The target was a YciI family protein from an unclassified Nocardioides, possibly a single domain of the full protein. Its binding site lay where a helical stretch met a set of strands, and it mixed aromatic, aliphatic and charged side chains with exposed backbone.

Target sequence: MSRYMVLIPGDEAAWAETDQAEKERVYQAHTDFAKLLADRGHTFVTGAELAPSREGRVVSGDLDAVTVTDGPYAESAEQLSGFYVIDTEDVDDLCRCVGRLTGTGGRIEVRECRGGGM

The starting binder, a 78-residue minibinder: SGKYSEKDVYMAMIIVKMYLFMPDLEPKNRRKLERILRELKEVLAKIPENFDEERFERLLRELDEAMRKVLEDRERRR

A model of the two together, with the target as the first chain:
Amino acid sequence: MSRYMVLIPGDEAAWAETDQAEKERVYQAHTDFAKLLADRGHTFVTGAELAPSREGRVVSGDLDAVTVTDGPYAESAEQLSGFYVIDTEDVDDLCRCVGRLTGTGGRIEVRECRGGGM
Amino acid sequence: SGKYSEKDVYMAMIIVKMYLFMPDLEPKNRRKLERILRELKEVLAKIPENFDEERFERLLRELDEAMRKVLEDRERRR
């Protein structure tokens, strides 16, 4: 069993401008993903929505001269909007399950957490 | 207060669903998460006309507590 982060990017365009059917489709896609993980033996560990990247803090410097600026970390249309942490014995199958979240155009990164499976 | 939006309510509901599908979820934790989900749906149903952000904020704190208890219960069983 290995632990993976599932890093979910998002266009920070306003959710309020998305029609109701699309909002329900997104909610249902994540619900279907949760069922699929359980059915195929992938274990959800934790996850969260992230605040908008503009509310983030970018920290640099050292202990005596810390610089803190507003986000985003990088100038990009795609910023992280959320993440899951998932344990699995089959990362290739996990990636297939993650495909249910991307729809037709999203790119979601799956990356192993190393350090003894904490 | 304007800190939260409809999107945040949807995302909280998604997180609750992720936990509800965990294997070996203890009945008391399931009941609490199901109540939180029901109340989140009630908050959602009144948006945008009556977004009760104060209620939503309390539900987020209850969700954080519930998530902590679920993780603690899993660690106890390992």

Nothing was measured in a laboratory: every structure was computed, and every effect was judged from the predicted interface. Each design was built on, and compared with, the best so far, called the incumbent. The starting binder faced the target mainly with its first helix.

## Design 1: Y10Q and L71E

For Y10Q with L71E, predicted binding was far lower. Binder Tyr10, in the first helix, had rested against the target's Trp15, Lys23 and Tyr27 and hydrogen-bonded to Gln20 and Glu24. Leu71, in the third helix, had only grazed target Val45. The variant could not be placed reliably, so the lost ring and the added charge both remained suspects.

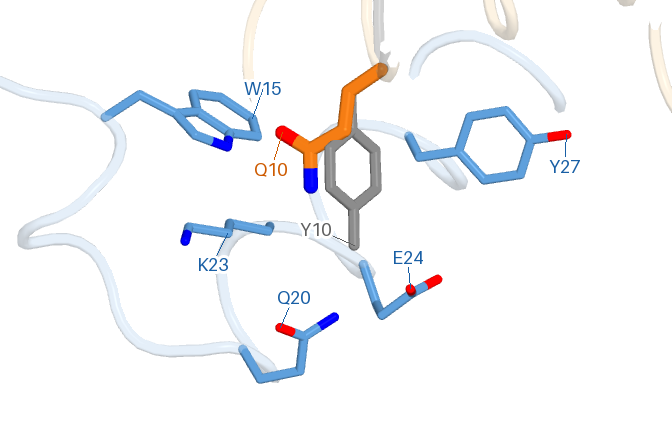
Y10Q overlaid on the earlier pose near Trp15, Gln20, Lys23, Glu24 and Tyr27, with the old side chain gray, the new one orange and target residues blue. Throughout, dashed lines are the polar contacts of just the one model drawn; the text goes by what most predictions agree on, which may be fewer bonds.

## Design 2: M11L and R74W

Versus the incumbent, M11L with R74W was predicted to bind far worse. The binder's first-helix Met11 had touched target Trp15 and Glu49. Its third-helix Arg74, though close to the like-charged target Arg3, had hydrogen-bonded to the backbone of Phe44. No dependable pose emerged to show which mutation was responsible.

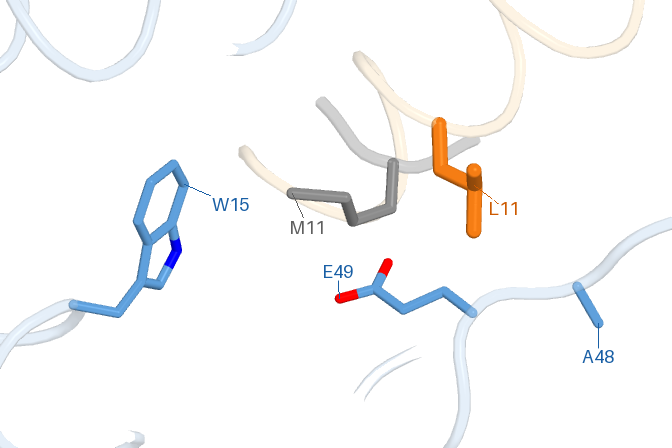
M11L beside target Trp15, Ala48 and Glu49.

## Design 3: K7R

Applied to the incumbent, K7R disfavored binding in the model. Arginine at this first-helix position kept lysine's contact with target Trp15 but not its salt bridge to Glu49, and binder Arg74 lost its backbone hydrogen bond. These losses may explain the decline, which came even though the charge was conserved.

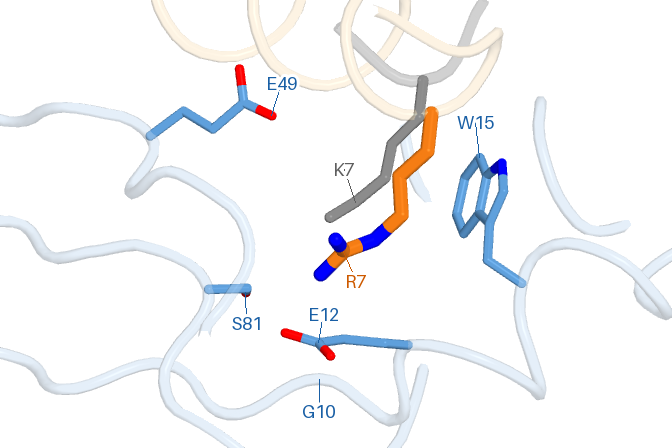
K7R near target Glu12, Trp15, Glu49 and Ser81.

## Design 4: M13W and M18W

The predicted affinity of the M13W and M18W variant came out far behind. On the binder's first helix, Met13 had leaned on target Tyr27, while Met18 had nestled among Phe33, Ala34, Phe44 and Tyr84. A rigid indole might have crowded that pocket, but the pose was too uncertain to blame either tryptophan.

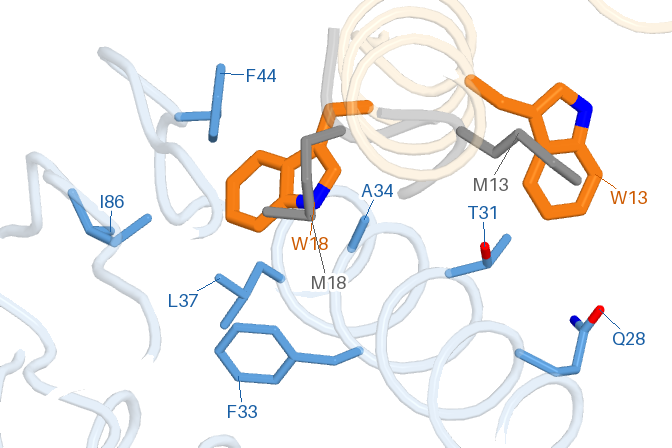
M18W and M13W with target Gln28, Thr31, Phe33, Ala34, Leu37 and Phe44.

## Design 5: F56L

With F56L, the modelled complex stayed about as stable as before. Neither side chain at this position in the binder's third helix made lasting contact with the target. The starting binder remained the incumbent.

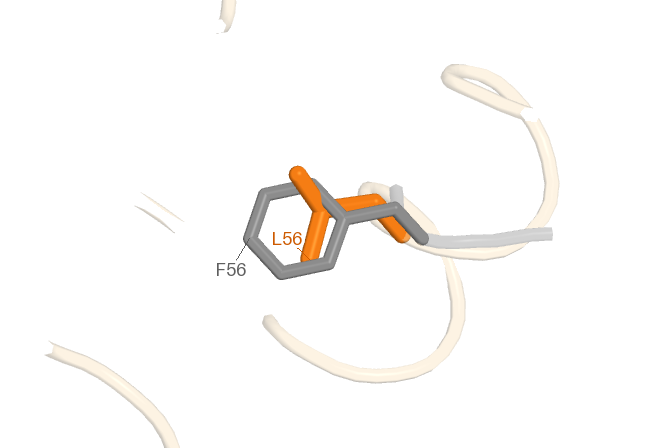
F56L, with no target residue close enough to be drawn.

## Design 6: M11W and F56L

For M11W with F56L, predicted binding was higher. Binder Trp11 gave up methionine's contact with target Trp15, kept Glu49, and extended to Ser81, Gly82 and Tyr84. Its broad ring probably covered strand surface left open by glycine's lack of a side chain. Leu56 still lay away from the target and had been neutral alone, which pointed to tryptophan as the source of the gain. Both mutations were carried forward.

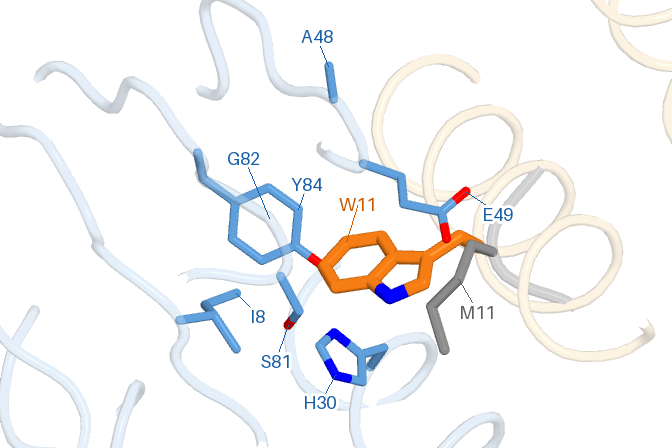
M11W against target Glu49, Ser81, Gly82 and Tyr84.

## Design 7: Y10M and M18I

Versus the incumbent, Y10M with M18I was expected to bind far worse. Binder Met10 retained only target Tyr27, losing tyrosine's wider packing and its hydrogen bonds. Ile18 kept Ala34, Phe44 and Tyr84 but no longer reached Phe33. Binder Lys7 regained its salt bridge to Glu49, yet both mutated sites were less well covered, and either could have driven the fall.

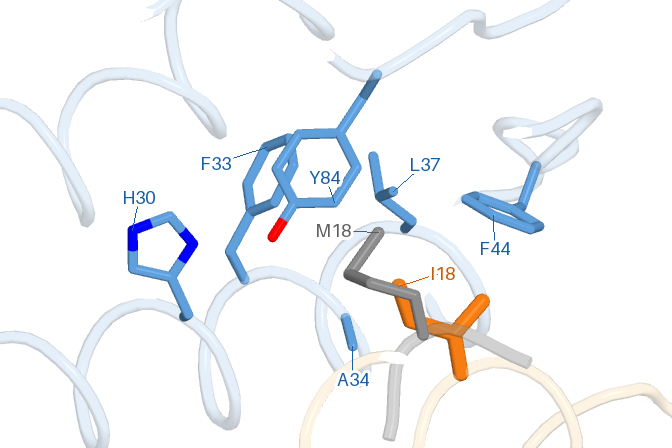
M18I among target Phe33, Ala34, Phe44 and Tyr84.

## Design 8: K7F and M18L

Applied to the incumbent, K7F with M18L was predicted to disfavor binding. Binder Phe7 lay against target Trp15, as lysine had, while Leu18 fell short of Phe33. Binder Tyr10 also slipped away from Trp15 and Lys23. This design alone could not apportion the loss.

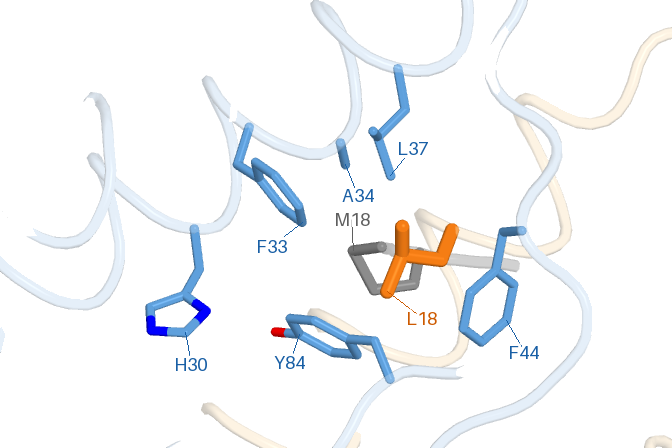
M18L with target Phe33, Ala34, Phe44 and Tyr84.

## Design 9: Y19W

The computed affinity of the Y19W variant came out about even. Tryptophan at this first-helix position stayed against target Phe44 and replaced tyrosine's hydrogen bond to Thr46 with packing, apparently a fair exchange. Tyr19 was retained.

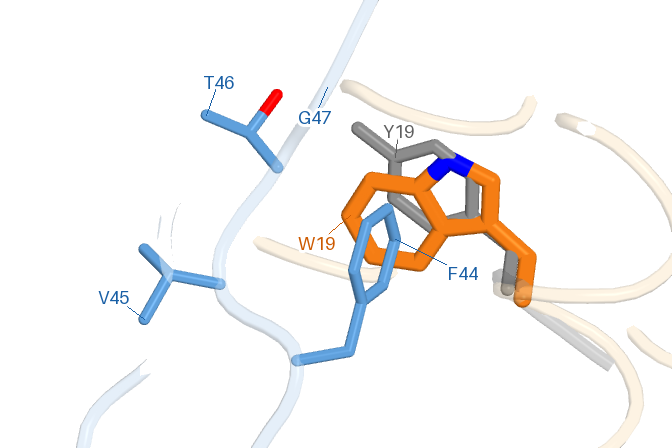
Y19W alongside target Phe44, Val45, Thr46 and Gly47.

## Design 10: Y19R

With Y19R, the predicted complex held much as before. Binder Arg19 still touched target Phe44 and hydrogen-bonded to the backbone of Phe44 and Val45 in place of Thr46. Binder Met18 and Met22 picked up contacts without a net benefit. The position seemed to accept varied large side chains, and the incumbent stood.

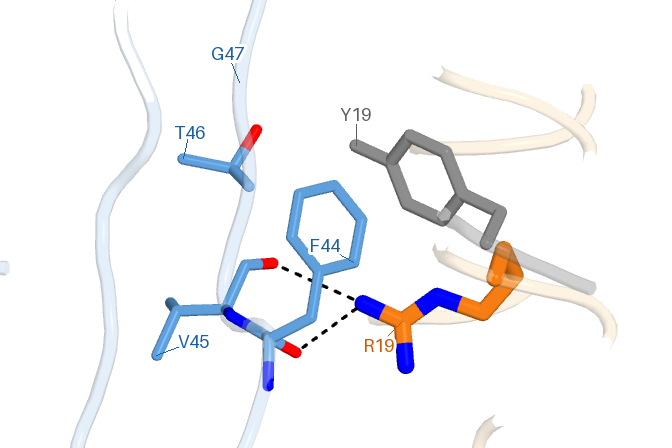
Y19R by the target strand from Phe44 to Gly47.

## Design 11: K41M

For K41M, predicted binding was steady. Lys41, in the binder's second helix, had merely brushed target Tyr27, and methionine found no persistent partner. There was probably little to lose here, and the mutation was not kept.

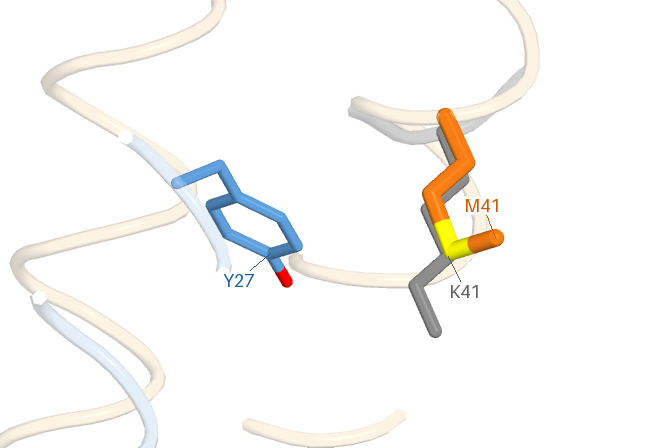
K41M with target Tyr27.

## Design 12: Y10S and W11H

Versus the incumbent, Y10S with W11H bound far worse in the prediction. Both mutations shrank binder aromatics, one spanning target Trp15 and Tyr27, the other covering Glu49, Ser81, Gly82 and Tyr84. Lost packing was a plausible cause, although the model settled on no trustworthy arrangement.

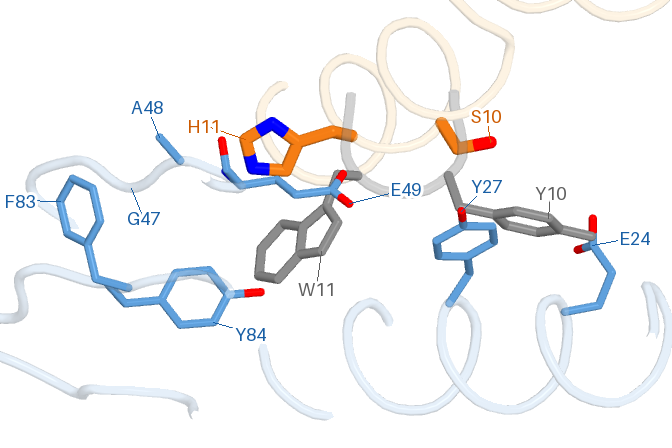
W11H and Y10S near target Glu24, Tyr27, Glu49 and Tyr84.

## Design 13: M18L

Applied alone to the incumbent, M18L disfavored predicted binding. Binder Leu18 again touched target Ala34, Phe44 and Tyr84 but missed Phe33, so this mutation could have accounted for the decline in design 8. Methionine's long, unbranched chain seemed to reach where leucine and isoleucine could not, without the bulk of tryptophan.

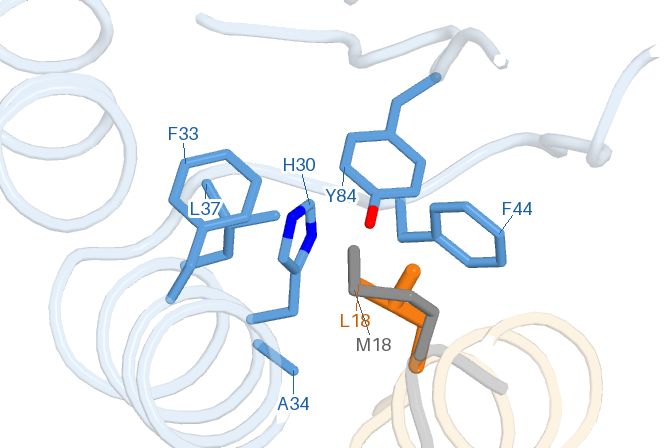
M18L in the pocket of target Phe33, Ala34, Leu37, Phe44 and Tyr84.

## Design 14: M22Q

The predicted affinity of the M22Q variant came out far ahead. Met22, in the loop after the binder's first helix, had simply rested on target Phe44. Glutamine kept that contact, added Thr43, and hydrogen-bonded to the backbone of His42 and Phe44. Its amide can both donate and accept, which likely suited this exposed main chain.

Nearby, binder Lys17 gained a hydrogen bond to target Tyr27, Tyr19 switched its bond from Thr46 to the Val45 backbone, and Ile15 moved from Ala48 to Tyr84. This design became the incumbent.

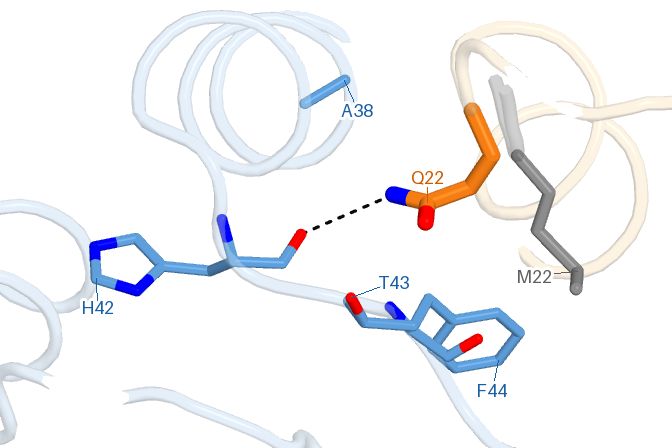
M22Q beside target Ala38, His42, Thr43 and Phe44.

## Design 15: D8S

Owing to D8S, the modelled complex strengthened. Asp8, in the binder's first helix, had held a negative charge against target Glu49. Serine offered that carboxylate a hydrogen bond instead, presumably turning repulsion into attraction. Binder Ile15 also gained contact with target Phe44, and Met18 with Leu37. The mutation was carried forward.

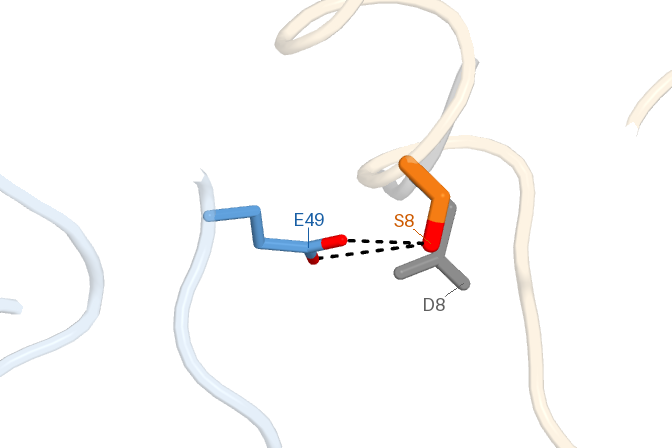
D8S next to target Glu49.

## Design 16: K17H

For K17H, expected binding was about unchanged. Histidine at this first-helix position reproduced lysine's hydrogen bond to target Tyr27 and its packing on Tyr27 and Thr31, although binder Met18 lost Leu37. A full positive charge appeared unnecessary here. The incumbent kept Lys17.

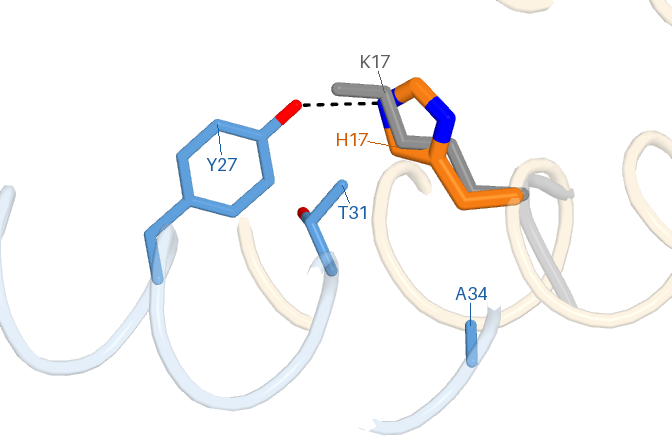
K17H near target Tyr27, Thr31 and Ala34.

## Design 17: I14V and I15R

Versus the incumbent, I14V with I15R was predicted to bind worse. In the binder's first helix, Val14 preserved the contacts with target Tyr27, His30 and Tyr84. Arg15 hydrogen-bonded to the Gly47 backbone but abandoned Phe44 and Tyr84, and binder Trp11 lost Ser81. The forfeited aromatic packing was the likelier cause, though neither mutation was tried alone.

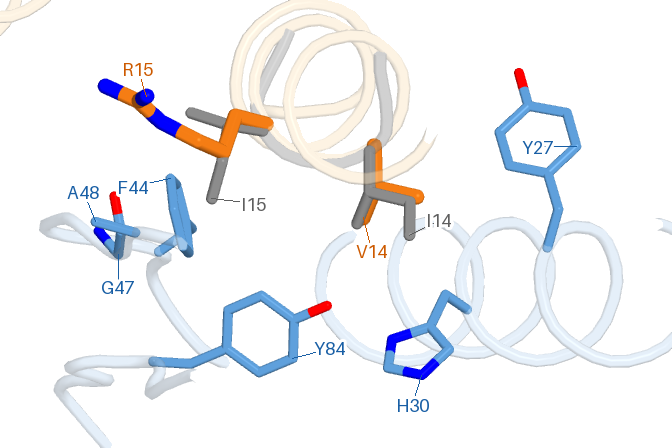
I14V and I15R among target Tyr27, His30, Phe44, Gly47 and Tyr84.

## Design 18: Y10H

Applied to the incumbent, Y10H was roughly neutral for predicted binding. Binder His10 kept target Tyr27 but lost Trp15 and the hydrogen bond to Gln20. Elsewhere, binder Lys17 gained a bond to Thr31, while Glu6 lost its salt bridge to Lys23 and Trp11 lost Ile8 and Ser81. The contacts did not explain this tolerance. Keeping a ring may have helped, but the ringless replacements had all come with a second mutation. Tyr10 stayed.

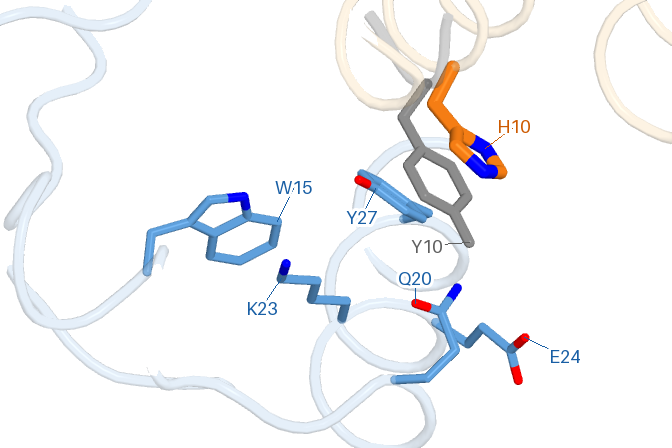
Y10H near target Trp15, Gln20, Lys23, Glu24 and Tyr27.

## The final binder and the target's preferences

The best overall was design 15, which carried D8S, M11W, M22Q and F56L. It had a confidently modelled interface and was predicted to bind far better than the starting binder.

Final sequence: SGKYSEKSVYWAMIIVKMYLFQPDLEPKNRRKLERILRELKEVLAKIPENFDEERLERLLRELDEAMRKVLEDRERRR

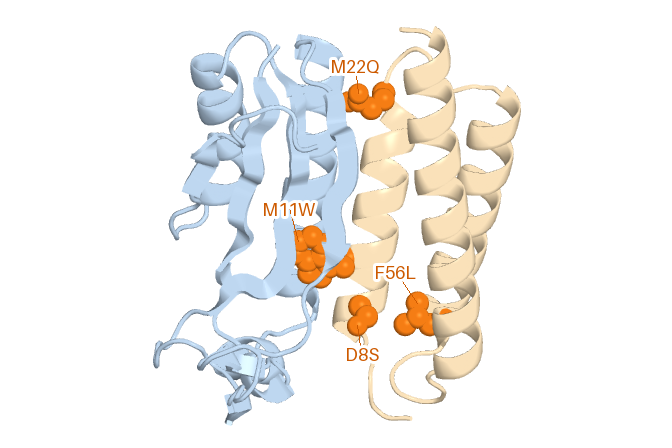
The final complex, with the target pale blue, the binder pale orange and side chains that differ from the start as orange spheres.

The predictions favored a binder whose first helix laid hydrophobic side chains along the target's aromatic groove. That meant a broad ring at binder position 11 over target Gly82 and Tyr84, aliphatic residues at 14 and 15, and a slender methionine at 18 reaching Phe33. Polar partners completed the fit: glutamine at 22 for the backbone of His42 and Phe44, and a small, neutral hydrogen-bond donor at 8 for Glu49. Tyrosine or histidine served at 10, and lysine fared best at 7. Positions 17, 19, 41 and 56 tolerated the changes tried.

The predictions argued against an acidic side chain facing target Glu49, arginine at binder position 7, and branched replacements for Met18. With less certainty, since the mutations came in pairs, they also discouraged removing the ring at 10, shrinking Trp11, or putting a charge at 15.